The target is an archaeal transcription regulator AsnC/Lrp ligand binding domain-containing protein.

Target sequence: MAEAYVLINCDLGTEDGVIKELKSISGVSEVKGVFGVYDVIAKVNAPSESDIKKVIAKIRSMSSIKSSLTMMVIEGQGD

Starting minibinder: DSSSSDSAFFRKKLRELQEKAKEAQKKAKHLSKKEKEEVVKDLKKEFQKVLKEGGFSDEEERIIQGILLVAAILIMEGKGFNIKVEVQ

All structures and binding effects described here are computed, not measured.

Q: The first trial swaps binder R to N at position 62 and K to W at 84. Is this a predicted upgrade or downgrade?

A: A downgrade, so the starting design remains the current lead. On the binder's third helix, R62 hydrogen-bonds to target N9 and S67 and rests against Y38. The shorter N62 loses these side-chain contacts, a plausible cause, while strand residue W84 keeps the contacts K84 made.

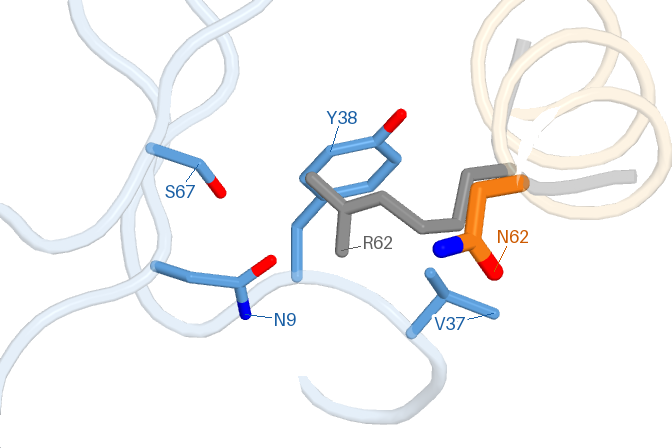
R to N at position 62 near target N9, V37, Y38 and S67, with the old side chain gray, the new orange and the target blue. Each close-up shows one of several predicted models, with close polar atoms joined by dashes; a bond that most other predictions lack is treated as absent in the text.

Q: With I to L at position 67 and E to V at 86, is modelled binding tighter or looser?

A: Tighter, and this becomes the current lead. Just past the binder's strand, V86 keeps a backbone hydrogen bond to target T70 and adds nonpolar contact with it. Helix residue L67 still meets target M71. Elsewhere, binder E77 gains a salt bridge to target K43. Neither swap can be credited alone.

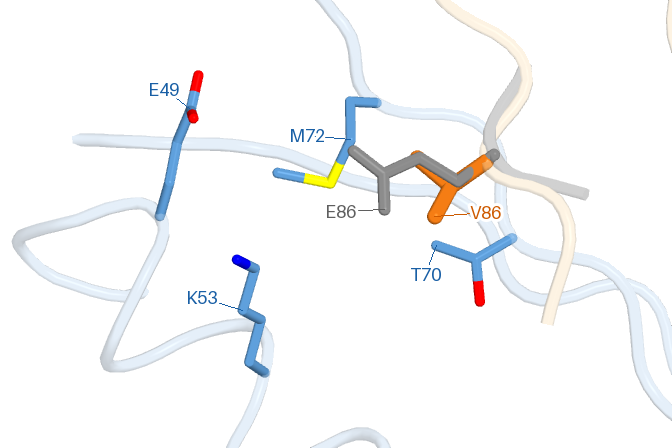
E to V at position 86, with target E49, K53, T70 and M72.

Q: Is it true that F to K at position 81 and V to P at 85 would leave predicted binding unaffected?

A: No, it rises, and both swaps are kept. Binder loop residue F81 only grazed the target, whereas K81 forms a salt bridge with target E3 and lies against V73, which may explain the gain. P85 retains the contact with target M71.

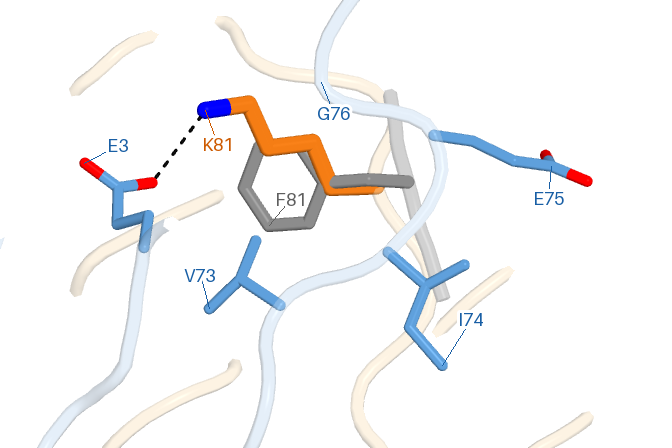
F to K at position 81, with target E3, V73, I74, E75 and G76.

Q: Would you keep or drop a variant with R to I at position 62, L to I at 69, L to M at 74 and K to R at 84?

A: Drop it; predicted binding suffers greatly. Binder I62 cannot hydrogen-bond to target N9 or S67, and I69 loosens its hold on target I41. These losses seem to outweigh M74's closer fit against target Y5 and V73 and R84's salt bridge to target E49.

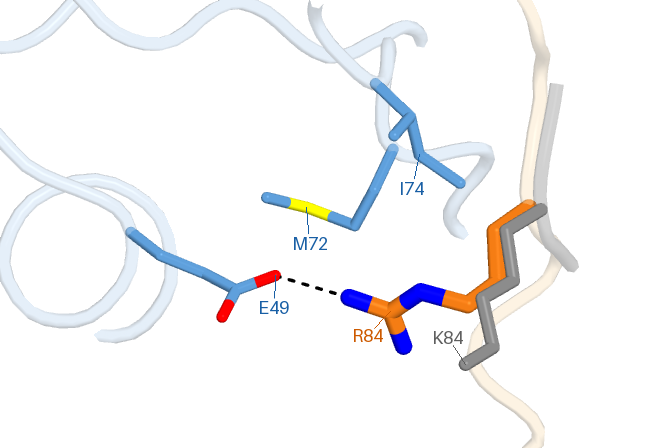
K to R at position 84, with target E49, M72 and I74.

Q: Could L to V at position 67 and I to L at 73 weaken the modelled interaction?

A: Yes, it likely does, so the current lead stands. Binder V67 sits against target M71, but on the same helix L73 only brushes target Y5, where I73 fitted closely. Binder R62 also loses its bond to target S67. Either loss could contribute.

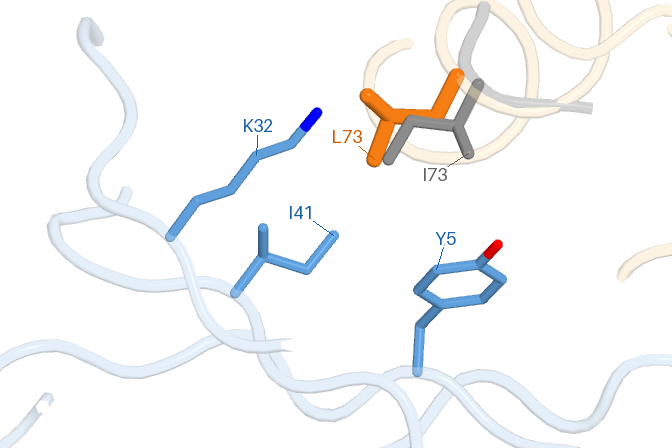
I to L at position 73, with target Y5, K32 and I41.

Q: What affinity change is expected from R to N at position 62, Q to S at 65, E to D at 77 and Q to D at 88?

A: A decrease, so none is kept. Binder N62 retains only a backbone-mediated bond to target Y38, again suggesting that arginine's reach matters. Binder S65 still touches target V37, D77 withdraws from the like-charged target E30, and position 88 stays marginal.

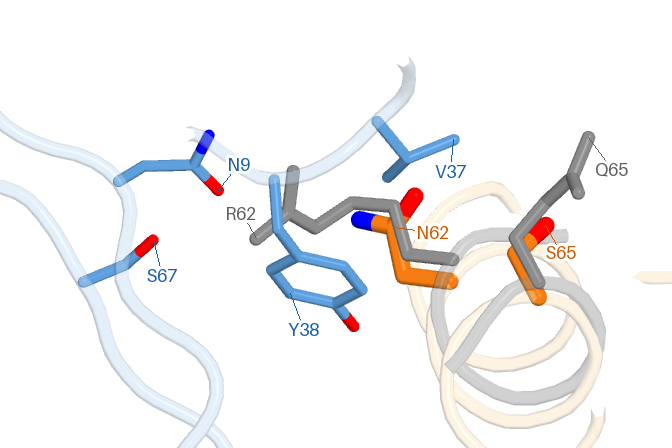
R to N at position 62 and Q to S at 65, with target N9, V37, Y38 and S67.

Q: Do L to E at position 67 and K to R at 81 make a predicted upgrade or downgrade?

A: A large downgrade, and both are discarded. Binder E67 presses a charge against nonpolar target M71, probably at the cost of shedding water. Binder R81 keeps the salt bridge to target E3 but approaches the positive target K43.

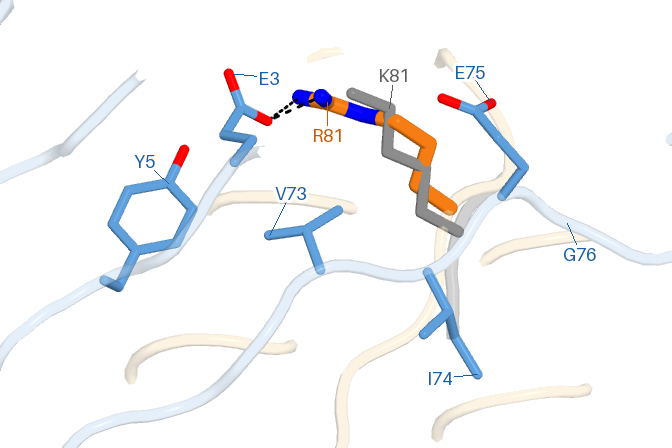
K to R at position 81, with target E3, Y5, V73, I74, E75 and G76.

Q: Relative to the current lead, is modelled binding tighter or looser with L to K at position 69 and I to M at 73?

A: Much looser, so the lead is unchanged. Binder L69 rested on target I41. K69 hydrogen-bonds to the target's F35 backbone but brings a charge beside the oily L7, likely a poor trade. Binder M73 keeps contact with target Y5 and adds I41.

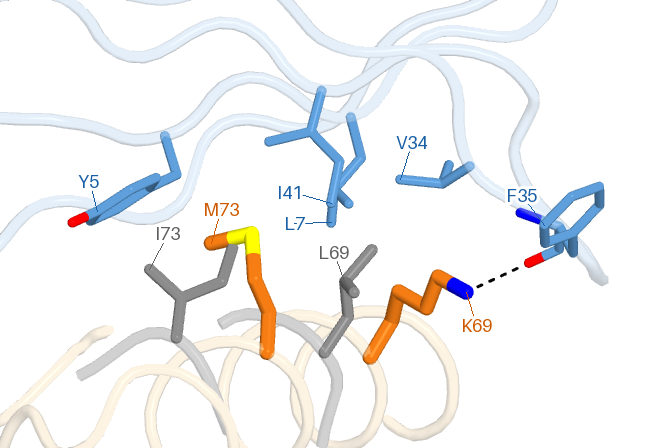
L to K at position 69 and I to M at 73, with target Y5, L7, V34, F35 and I41.

Q: Would S to A at position 4, A to P at 8, K to Y at 22 and N to A at 82 leave predicted binding unaffected?

A: No, it rises, and all four enter the current lead. Y22 brings the binder's first helix against target Q77. Strand residue A82 keeps its backbone pairing with target I74 and now nestles against it. The added surface may help; binder positions 4 and 8 make no lasting contact.

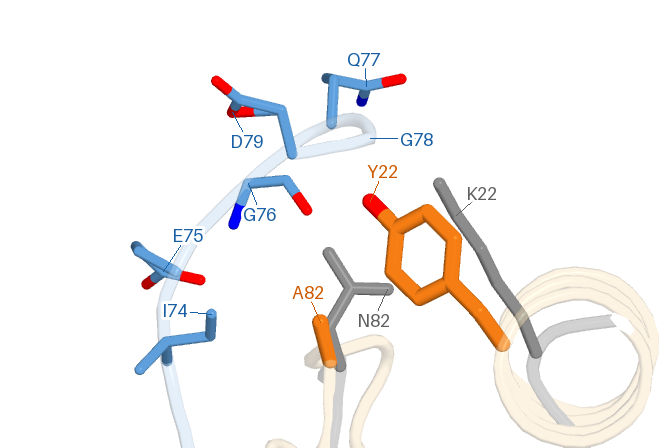
N to A at position 82 and K to Y at 22, with target I74 through D79.

Q: Would you keep or drop R to Q at position 11, V to A at 40, I to Y at 73 and E to K at 77?

A: Keep them; predicted binding improves, giving a new current lead. Where binder I73 met only target Y5, Y73 spans Y5, K32 and I41 and hydrogen-bonds to E30. Binder K77 removes a negative charge near that same E30. Both plausibly help, although binder K79 loses its salt bridge to target E3. Binder positions 11 and 40 lie outside the interface.

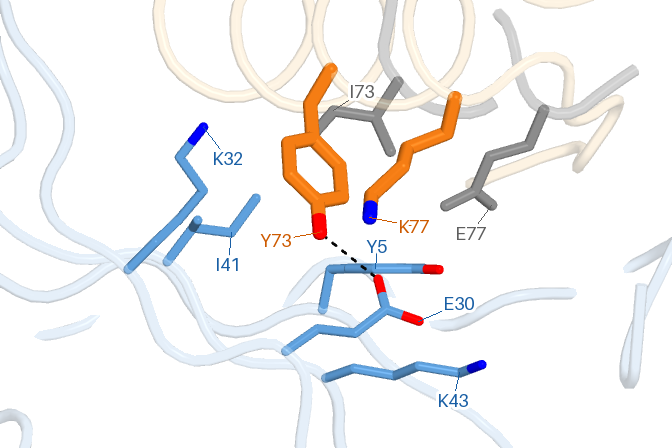
I to Y at position 73 and E to K at 77, with target Y5, E30, K32, I41 and K43.

Q: Could R to K at position 62, L to I at 74, K to R at 79 and P to S at 85 weaken the modelled interaction?

A: Yes, severely, so they are dropped. Binder K62 and I74 preserve the old contacts. Binder R79 leaves target D79 for E3, close to the positive K43, and S85 trades contact with target M71 for a backbone bond to M72. With salt bridges both gained and lost, no single cause stands out.

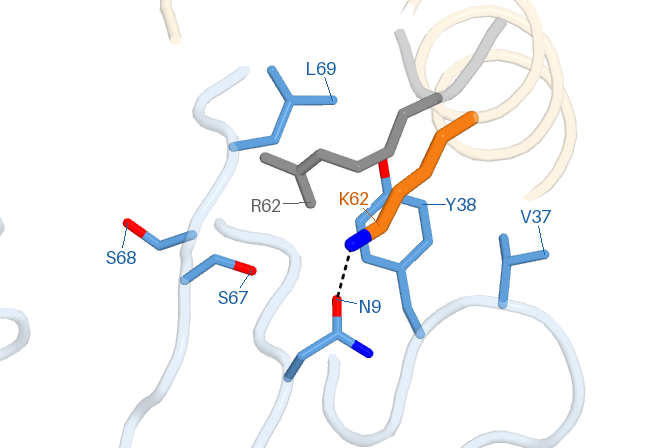
R to K at position 62, with target N9, V37, Y38, S67, S68 and L69.

Q: What affinity change is expected from G to W at position 66 and K to E at 79?

A: A large decrease; the current lead stays. Replacing a tiny helix residue, binder W66 contacts target Y38 and L69, but binder R62 loses its bonds to target N9 and Y38, suggesting crowding. Binder E79 also abandons target D79, whose charge it now shares.

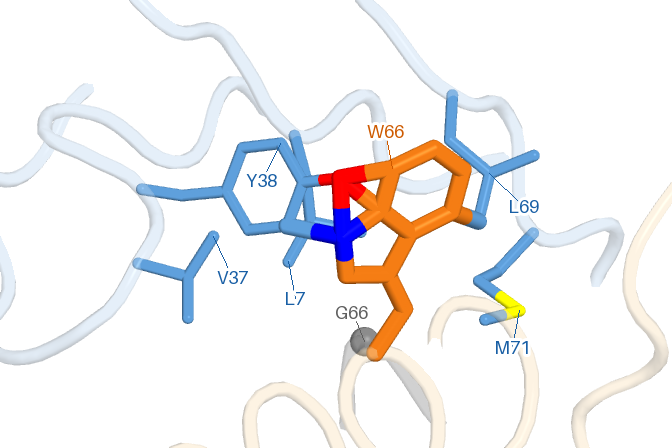
G to W at position 66, with target L7, V37, Y38, L69 and M71.

Q: Are K to R at position 29, L to G at 69, P to Y at 85 and V to R at 86 a predicted upgrade or downgrade?

A: A large downgrade, and none is retained. Binder G69 vacates the nonpolar patch of target L7, V34 and Y38, and R29 loses the salt bridge to target D79. Binder Y85 still meets target M71, but R86 shifts its backbone pairing from target T70 to M72. Its new salt bridge to target E49 apparently cannot compensate.

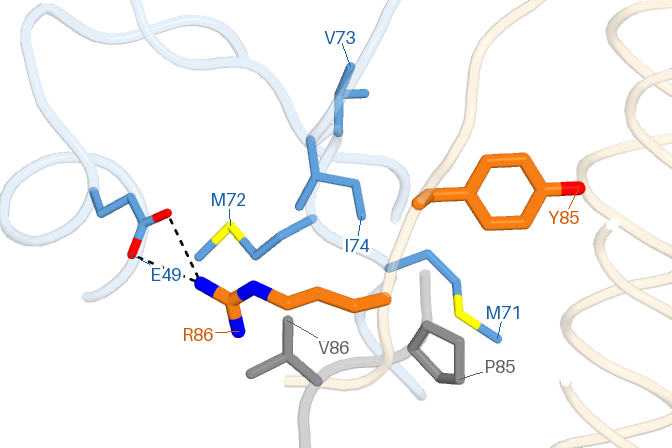
V to R at position 86 and P to Y at 85, with target E49 and M71 through I74, and the old binder overlaid on the new pose.

Q: Is modelled binding tighter or looser with K to L at position 84 and P to A at 85?

A: Looser, so the current lead holds. Binder L84 still pairs with target M72 and touches I74, and A85 still meets target M71. The contacts do not explain the drop.

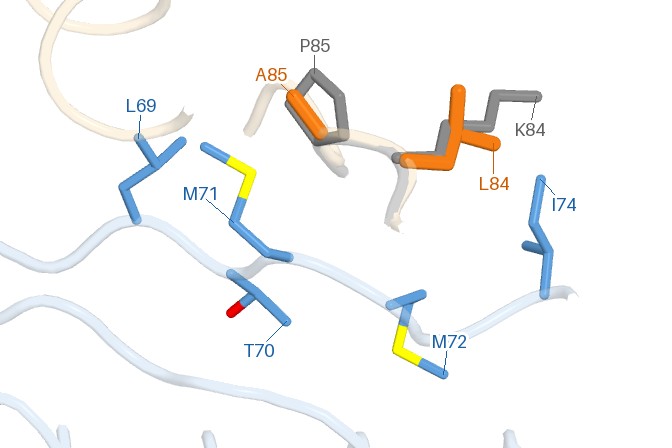
K to L at position 84 and P to A at 85, with target L69 through M72 and I74.

Q: Is it true that V to L at position 70 and I to N at 83 would leave predicted binding unaffected?

A: No, it drops, and both are set aside. Binder V70 fits among target Y5, L7 and M71, but the larger L70 loses L7. On the binder's strand, polar N83 loses target V73. Both changes probably erode the nonpolar fit.

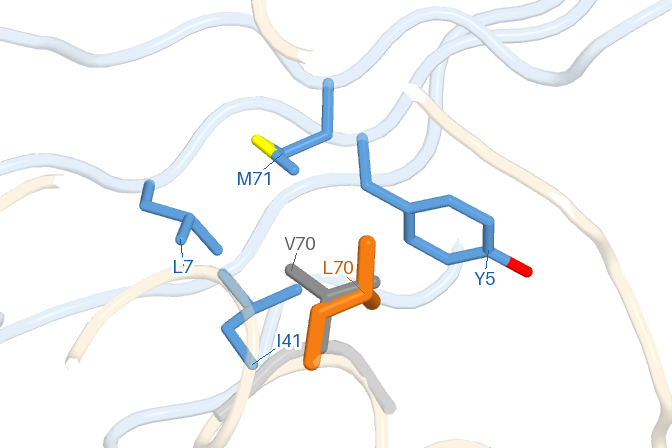
V to L at position 70, with target Y5, L7, I41 and M71.

Q: Would you keep or drop L to E at position 67 with K to F at 81?

A: Drop them; predicted binding suffers badly. Binder F81 lies along target G76 to G78 but forfeits the salt bridge to E3 and hydrogen bond to Y5. Binder E67 again puts charge against target M71, so either swap could be responsible.

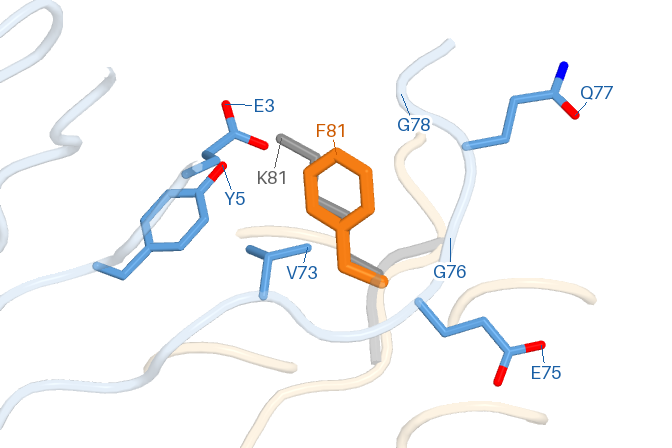
K to F at position 81, with target E3, Y5, V73 and E75 through G78.

The best design overall comes from the tenth trial and is predicted, with a confident interface, to bind far better than the start.

Final sequence: DSSASDSPFFQKKLRELQEKAYEAQKKAKHLSKKEKEEVAKDLKKEFQKVLKEGGFSDEEERIIQGLLLVAAYLIMKGKGKAIKPVVQ

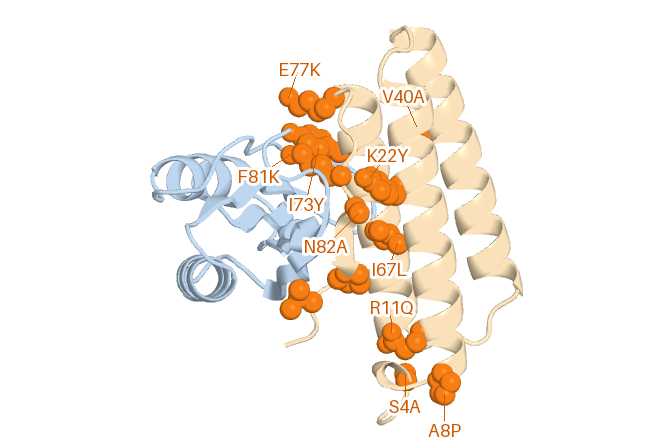
The final complex, with the target pale blue, the binder pale orange and side chains that differ from the start as orange spheres.

The predictions favor a binder helix that covers the target's nonpolar face around Y5, L7 and M71, using binder L69, V70 and L74, with Y73 reaching a hydrogen bond to target E30. They favor arginine at binder position 62 for target N9 and Y38, with a small residue at 66. Alongside, binder residues 82 to 86 pair backbones with the target's strand from T70 to E75, with nonpolar I83 and P85 against target M71. Lysines suit binder positions 81, facing target E3, and 29 and 79, facing target D79.

Since the swaps came in groups, individual roles remain inferences. The predictions argue against charge at binder positions 67 and 69, bulk at 66, shortening R62, and giving up nonpolar contact at 69, 70 or 83.